Client: A lone glutamate sits among the strands and loops of this site on 4-hydroxybenzoyl-CoA thioesterase, from a Gemmatimonadota bacterium. My binder is an antibody Fv, numbered sequentially along each chain.

Target: MTAQTHLKVRSYELDSYGHVNHAVYLNYFEAARFEAMEALGLSRSSMFERGLKIYVVRIEVDYLAQVFFGDALTIETTFEKLRRSSLSFHQSAVAVSPERASGPTVVARASVRSVWVSSEDGSPCQIPPEIPDGHRQNNI

Starting design: VH: EVQLVESGGGLVQPGGSLRLSCAASGFTISSHNMHWVRQAPGKGLEWVAYIYSVTNYKYYADSVKGRFTISADTSKNTAYLQMNSLRAEDTAVYYCARQYVFTVEKRLDYWGQGTLVTVSS VL: DIQMTQSPSSLSASVGDRVTITCRASQSIGNNLAWYQQKPGKAPKLLIYSASTLQSGVPSRFSGSRSGTDFTLTISSLQPEDFATYYCQQSYRKLWTFGQGTKVEIK

Backbone model:
Amino acid sequence: MTAQTHLKVRSYELDSYGHVNHAVYLNYFEAARFEAMEALGLSRSSMFERGLKIYVVRIEVDYLAQVFFGDALTIETTFEKLRRSSLSFHQSAVAVSPERASGPTVVARASVRSVWVSSEDGSPCQIPPEIPDGHRQNNI
Amino acid sequence: EVQLVESGGGLVQPGGSLRLSCAASGFTISSHNMHWVRQAPGKGLEWVAYIYSVTNYKYYADSVKGRFTISADTSKNTAYLQMNSLRAEDTAVYYCARQYVFTVEKRLDYWGQGTLVTVSS
Amino acid sequence: DIQMTQSPSSLSASVGDRVTITCRASQSIGNNLAWYQQKPGKAPKLLIYSASTLQSGVPSRFSGSRSGTDFTLTISSLQPEDFATYYCQQSYRKLWTFGQGTKVEIK
Repeated sequence: MTAQTHLKVRSYELDSYGHVNHAVYLNYFEAARFEAMEALGLSRSSMFERGLKIYVVRIEVDYLAQVFFGDALTIETTFEKLRRSSLSFHQSAVAVSPERASGPTVVARASVRSVWVSSEDGSPCQIPPEIPDGHRQNNI
Repeated sequence: EVQLVESGGGLVQPGGSLRLSCAASGFTISSHNMHWVRQAPGKGLEWVAYIYSVTNYKYYADSVKGRFTISADTSKNTAYLQMNSLRAEDTAVYYCARQYVFTVEKRLDYWGQGTLVTVSS
Repeated sequence: DIQMTQSPSSLSASVGDRVTITCRASQSIGNNLAWYQQKPGKAPKLLIYSASTLQSGVPSRFSGSRSGTDFTLTISSLQPEDFATYYCQQSYRKLWTFGQGTKVEIK
């Protein structure tokens, strides 16, 4: 199962060249990760009540094309269980605008490694069972 | 299991209209560009159009611009090709095919079996 | 528009032969090229994408390569099931273009 997040570029997210600042992509990917988890029933309040925390420990981003004001962004987020408490998110962002020569364009990819911990004792804990095992095979 | 099933082909007179459907299963069309590709009898493949349903972005081959309209209904997981002002040269088997959009690599990895359109007096 | 010129238009070969099909783009397309196999009465089947990447489930006797705007599909040892028509296809721009096809026939 994959989740999709739809975003519009805001004017204050642009750098001096009129392009989305490279750090702003991280905010887009973060919003998409929380939307993907919420779709599985892992809202911020649900995690708080269950004593669950998630920490990002590594982010890798490939910046493949610039993003402009007015672009419609779609982010696909998938999960990869690495170990009992370690989870990676794999995220791709596609931009669409009339000006793009090749139509819908992959503008960035991210790999986000995280660790689940118990807020009760601060130790690593089992990834919540709502998170699916691995990639969707028949859609890719 | 991924499947693409075309329907709506048939015999139509020049100047007539026909609507083709491509019903998808095993994936959501919102993750893909949905393409139409045609093949006239005894001829090669000719790309016709694609749609990205999320933004309703569409692009057409010059040979069909103004006459054909591609569309999609994500609730039915189905793409469509409305063909108007049909000509004899539009006679072909029409295939639908998918292209995953969240990768830089572009390919048509699954195709339907096609539906025959015959434009004849 | 980008034209794809495929050669030869047909060829005859025996089981076990090495077969080479070429496709030339009218301008630079990078690695935005795929190869498809089509048998009579059937839909095309993807073999190679990104010029040289083998699609999952396709036998390793198929390979693709690029030199500038010239692209090559090679079948290292032709099998009975490989007699078919082969198409190259570019995806560099919004307009997608196929070559005219190469028919591989039994000698």

Consultant: Every structure and outcome here is computed, with no experiment behind it. At the start, heavy Y100 hydrogen-bonds to that glutamate, target E76, and heavy F102 lies across the neighbouring strands. Heavy Y52 and Y57 cover target V96 and P104, while light K94 holds the target's R100–S102 loop.

Client: What does heavy G26M/S31I do to affinity?

Consultant: It sharply reduces predicted affinity. Heavy G26 has no steady contact and S31 only grazes target Q4 and E76, so the contacts don't explain why the variant has no reliable pose.

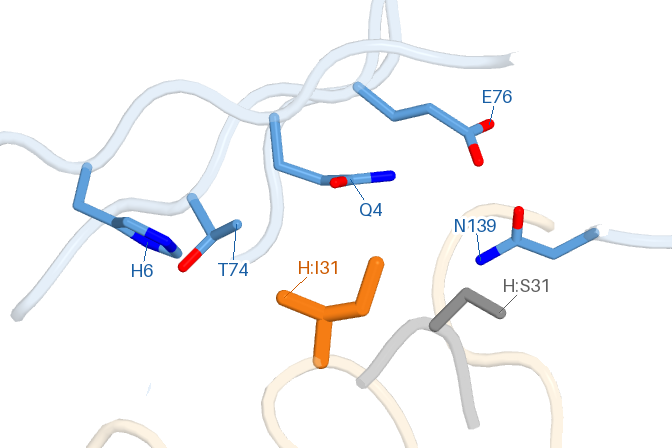
Heavy S31I near target Q4 and E76, with the old side chain gray, the new one orange and target residues blue. Dashes in these pictures mark polar contacts in a single prediction; the description keeps to bonds found in a majority of the models.

Client: Would heavy N33E/Y100A be a step backward?

Consultant: Yes, modelled binding worsens greatly, leaving no dependable pose. Alanine cannot make tyrosine's hydrogen bond to target E76, and glutamate brings charge near the nonpolar target P104. Either could be responsible.

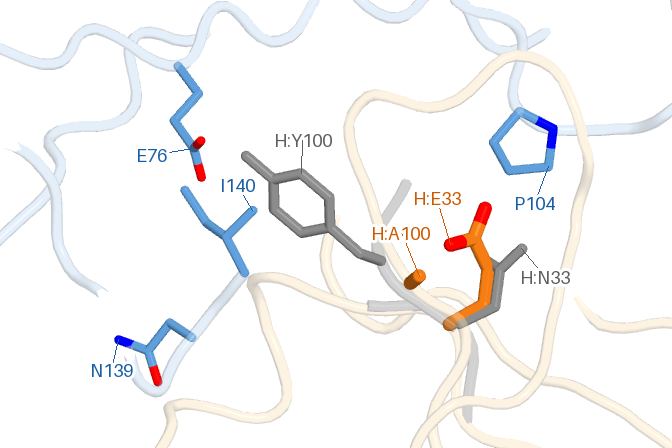
Heavy N33E/Y100A laid onto the earlier pose, with target E76 and P104.

Client: Is binding lower or higher after heavy Y57H/Y100H?

Consultant: Far lower, as predicted, with no convincing placement. Histidine is shorter and more polar than tyrosine, so it may neither cover target V96 and P104 from heavy 57 nor reach target E76 from heavy 100.

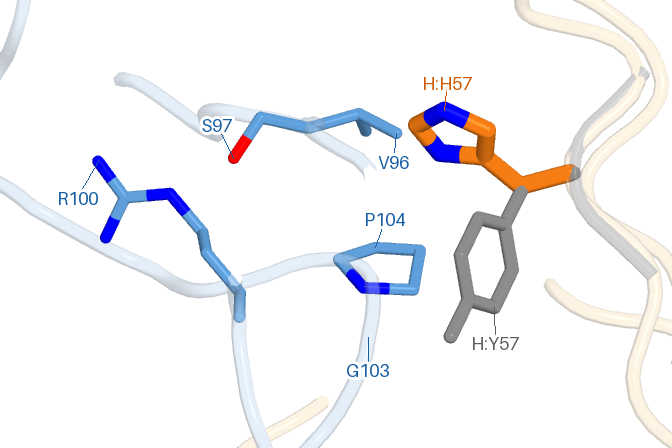
Heavy Y57H overlaid on the earlier pose, with target V96, G103 and P104.

Client: Rate heavy F102K/R107Y as positive, negative or null for affinity.

Consultant: Strongly negative in the prediction, and the pose becomes uncertain. Heavy F102 rests against target Q4, T74, E76, S92 and V94, a broad surface that probably suits a flat ring better than a charged chain. Heavy R107 only brushes target I140.

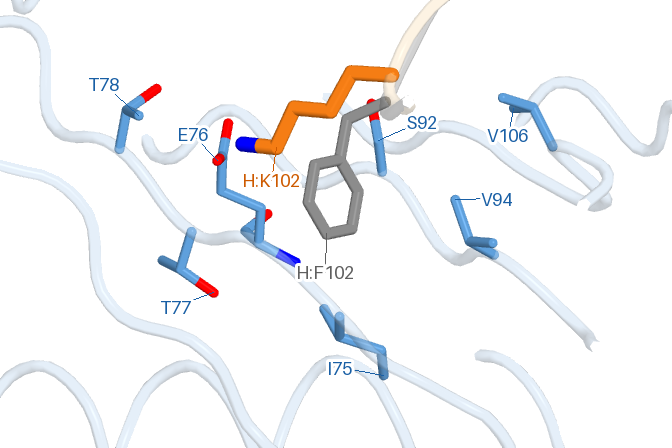
Heavy F102K overlaid on the earlier pose, with target E76, S92 and V94.

Client: What does heavy T55Y with light K94I do?

Consultant: It reduces expected affinity. The tyrosine adds hydrogen bonds to target T74 and the L73 backbone, but light 94 loses its bonds to the backbone of target R100 and A101. Heavy Y57 also leaves target G103 and P104. The losses apparently outweigh the gains.

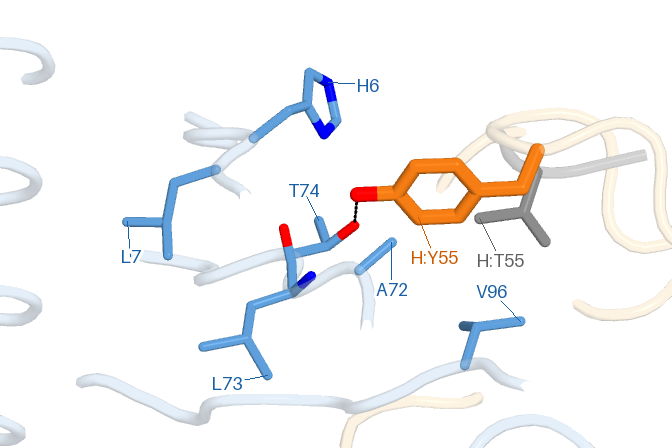
Heavy T55Y with target A72, L73, T74 and V96.

Client: Would heavy R107I/D109Y set the binder back?

Consultant: No, predicted binding more or less stands still. The tyrosine settles against target I140, which heavy 107 still only skims. Covering the target's last residue seems to add little.

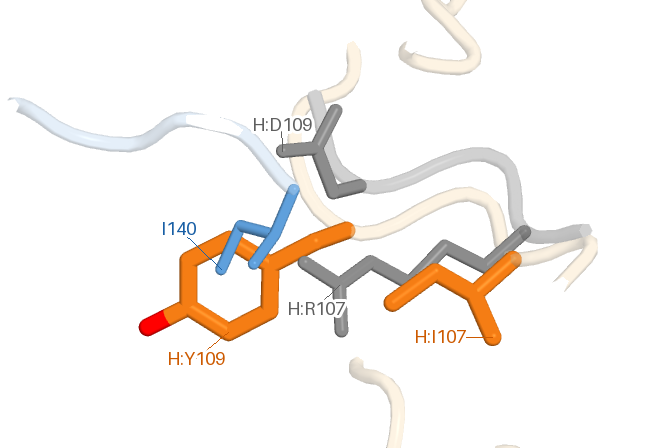
Heavy R107I/D109Y with target I140.

Client: Is binding lower or higher after heavy F102L with light Y92F?

Consultant: Much lower, by computation, with no trustworthy pose. Leucine is hydrophobic but may be too small to span the target's strands as the ring does. Light Y92 has no steady contact, though its swap could still contribute.

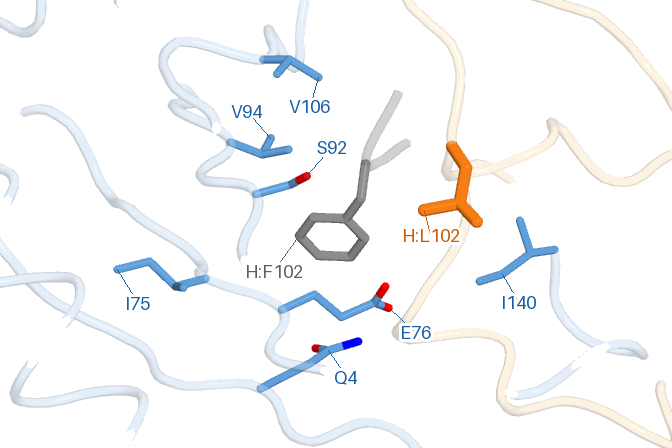
Heavy F102L overlaid on the earlier pose, with target E76, S92 and V94.

Client: How do you rate heavy F27P/F102Q?

Consultant: Very negative for modelled affinity, and no pose is credible. Glutamine puts a polar amide where the ring meets the strands, and proline may distort the first heavy loop, although F27 has no steady target contact.

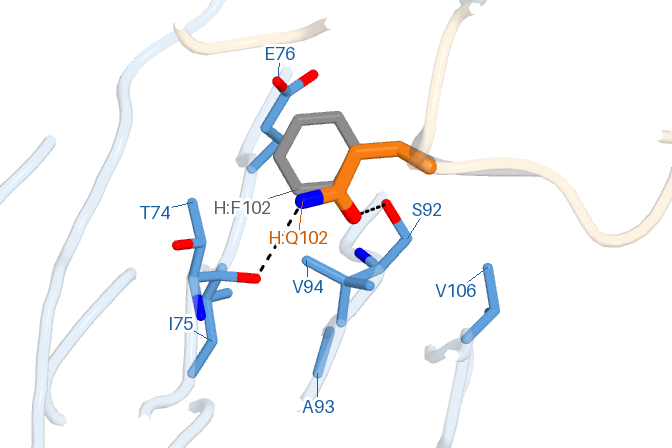
Heavy F102Q with target T74, E76, S92 and V94.

Client: What happens to affinity with heavy Y50R/F102A?

Consultant: It is predicted to fall steeply, leaving the placement unresolved. Alanine removes the ring altogether, and arginine adds charge where heavy Y50 skirts target S102 to P104. This round cannot separate the two.

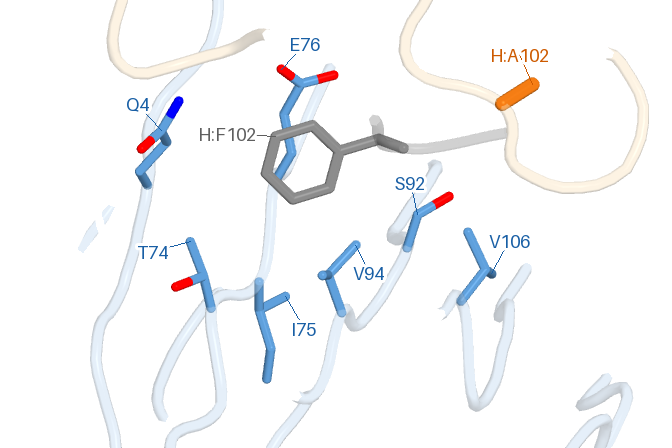
Heavy F102A overlaid on the earlier pose, with target T74, E76 and V94.

Client: Would heavy Y57Q with light R93T be a step backward?

Consultant: Yes, a large one for computed binding, with no reliable pose. Light R93 hardly meets target A101, so the likelier cause is losing heavy Y57's ring over target V96, G103 and P104.

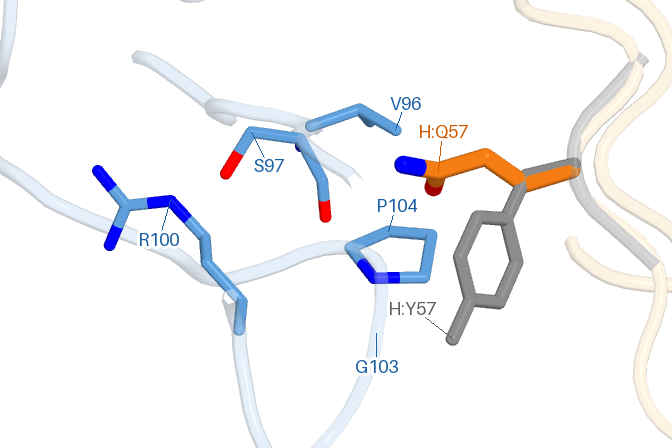
Heavy Y57Q overlaid on the earlier pose, with target V96, G103 and P104.

Client: Lower or higher after heavy V54P/K106R?

Consultant: Neither; predicted binding is essentially the same. Proline keeps valine's contact with target H6, and arginine hydrogen-bonds to target S102 and P104. Heavy V104 loses target V106, however, which may offset that.

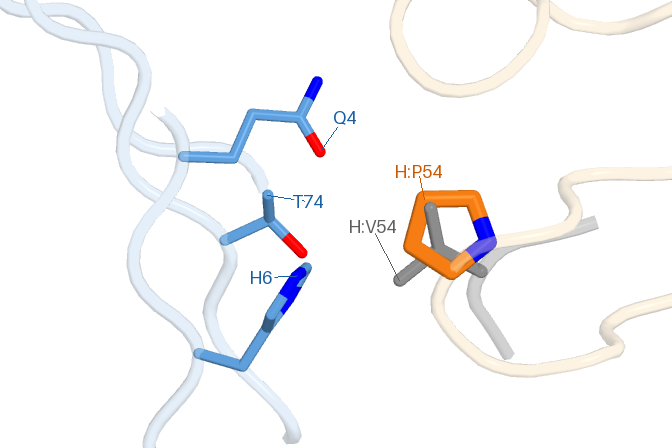
Heavy V54P with target Q4, H6 and T74.

Client: Rate heavy N33W with light K94Q.

Consultant: Heavily negative for expected affinity, with no settled pose. Tryptophan may be too bulky beside target P104, although this round alone cannot clear the glutamine, which replaces a lysine bonded to the target's loop.

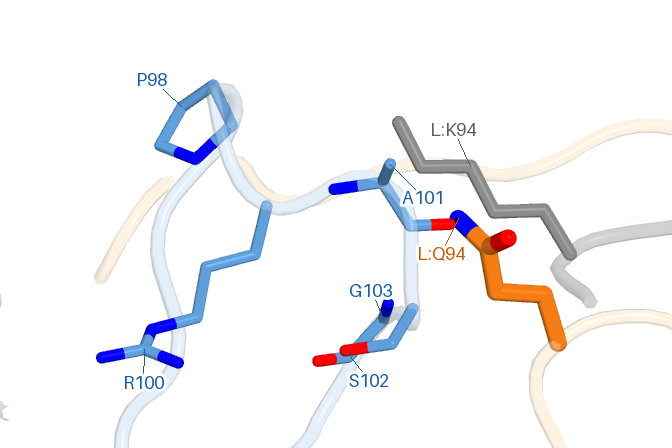
Light K94Q with target R100, A101 and S102.

Client: What does heavy H32Y/K106R do?

Consultant: It leaves modelled affinity about where it is. Arginine again bonds to the backbone of target S102 and P104, while heavy 32 loses a faint touch on target N139. Such surface hydrogen bonds may merely replace those made with water.

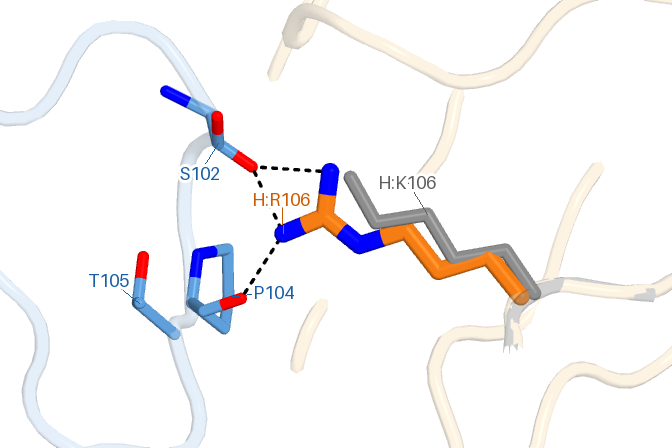
Heavy K106R with target S102 and P104.

Client: Would heavy Y50H with light K94L lose ground?

Consultant: Yes, predicted binding worsens. Light 94 lets go of the target's loop, the pose shifts, and heavy S30 loses its bond to target Q4. Like isoleucine, leucine lacks a polar tip, a plausible cause, though heavy 50 also withdraws from target P104.

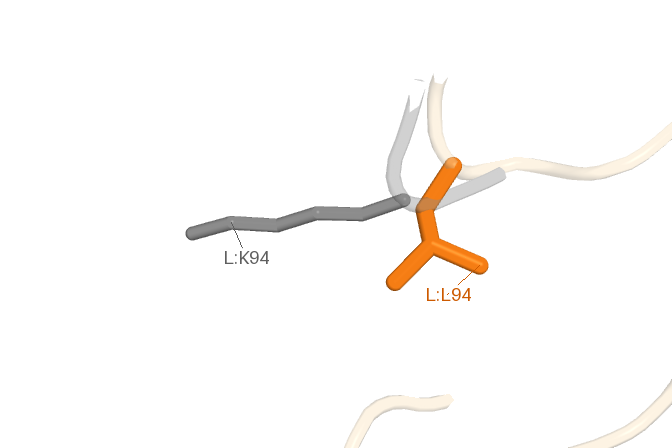
Light K94L, with the old binder laid onto the new pose and no target residue close enough to draw.

Client: Is binding lower or higher after heavy N33L with light K94Q?

Consultant: Higher, in the prediction, so this replaces the starting design as the current lead. Leucine presses against target P104, which asparagine only grazes. Glutamine keeps the bonds to target R100 and A101 and also reaches G103. Nearby, heavy Y50 closes onto target P104 and heavy V101 onto target V94.

The tryptophan variant has the same glutamine, so heavy 33 makes the difference between them, probably because leucine fits the space beside the proline.

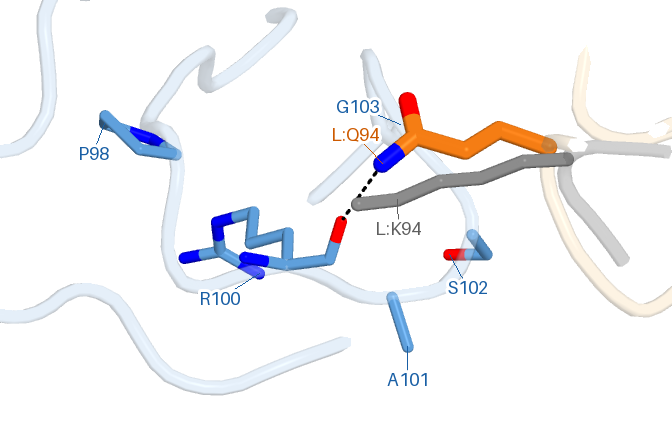
Light K94Q with target R100, A101, S102 and G103.

Client: Rate heavy Y52F/V54S on the current lead.

Consultant: Positive for predicted affinity, and both swaps are carried forward. Phenylalanine keeps target V96 and regains P104, which heavy Y52 loses in the previous round. Serine hydrogen-bonds to target Q4, where valine is only in glancing contact. Each seems better matched to its neighbours' polarity, but neither is tested alone.

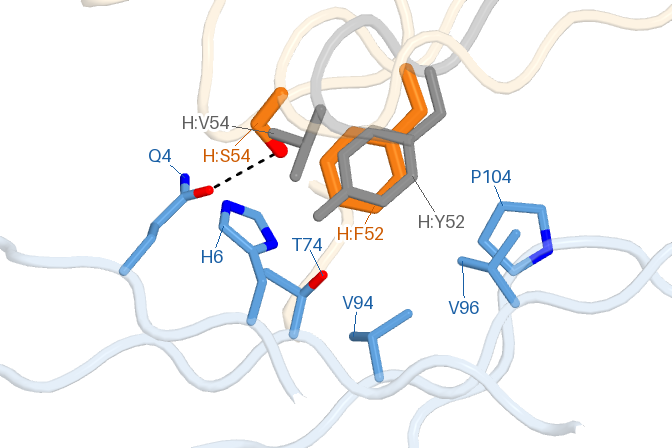
Heavy Y52F/V54S with target Q4, V96 and P104.

Client: What does heavy S54D with light Y92R do to affinity?

Consultant: It greatly reduces computed affinity against the current lead, and no firm pose remains. Aspartate replaces the hydroxyl bonded to target Q4 with a charge, and arginine adds another near target S102. Either may be poorly accommodated.

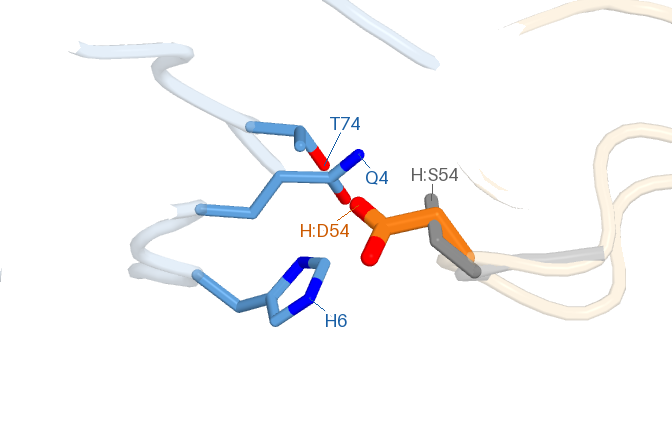
Heavy S54D overlaid on the earlier pose, with target Q4, H6 and T74.

Client: Which design comes out best?

Consultant: The one carrying heavy N33L/Y52F/V54S and light K94Q. It is predicted to bind far better than the start, with a confidently modelled interface.

Final design: VH: EVQLVESGGGLVQPGGSLRLSCAASGFTISSHLMHWVRQAPGKGLEWVAYIFSSTNYKYYADSVKGRFTISADTSKNTAYLQMNSLRAEDTAVYYCARQYVFTVEKRLDYWGQGTLVTVSS VL: DIQMTQSPSSLSASVGDRVTITCRASQSIGNNLAWYQQKPGKAPKLLIYSASTLQSGVPSRFSGSRSGTDFTLTISSLQPEDFATYYCQQSYRQLWTFGQGTKVEIK

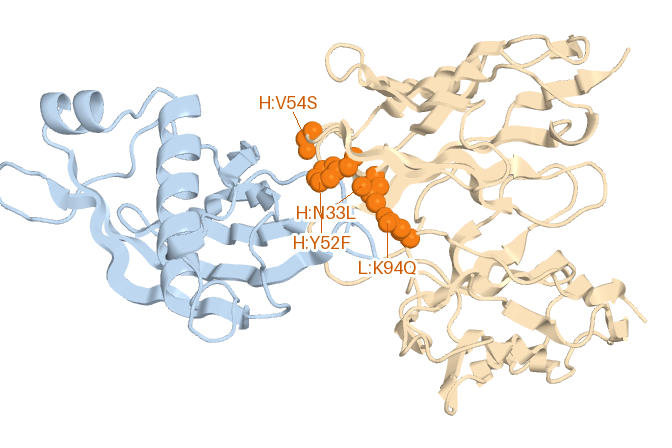
The whole final complex, target pale blue and binder pale orange, with heavy N33L/Y52F/V54S and light K94Q as orange spheres.

Client: So what does this target want from a binder?

Consultant: Over the strands, the predictions favor phenylalanine at heavy 102 and a tyrosine at heavy 100 bonded to target E76. Around target P104 they favor a snug hydrophobic cluster of heavy L33, Y50, F52 and Y57, the last two also covering target V96. They favor neutral hydrogen-bonding partners on either side: serine at heavy 54 for target Q4, and glutamine at light 94 for the backbone of the target's loop.

They disfavor variants that replace the rings at heavy 57, 100 or 102, put tryptophan or glutamate at heavy 33 or aspartate at heavy 54, or make light 94 hydrophobic. Extra contacts from heavy 106 or 109 bring no clear predicted gain. All swaps come in pairs, so these single-position preferences remain largely inferences.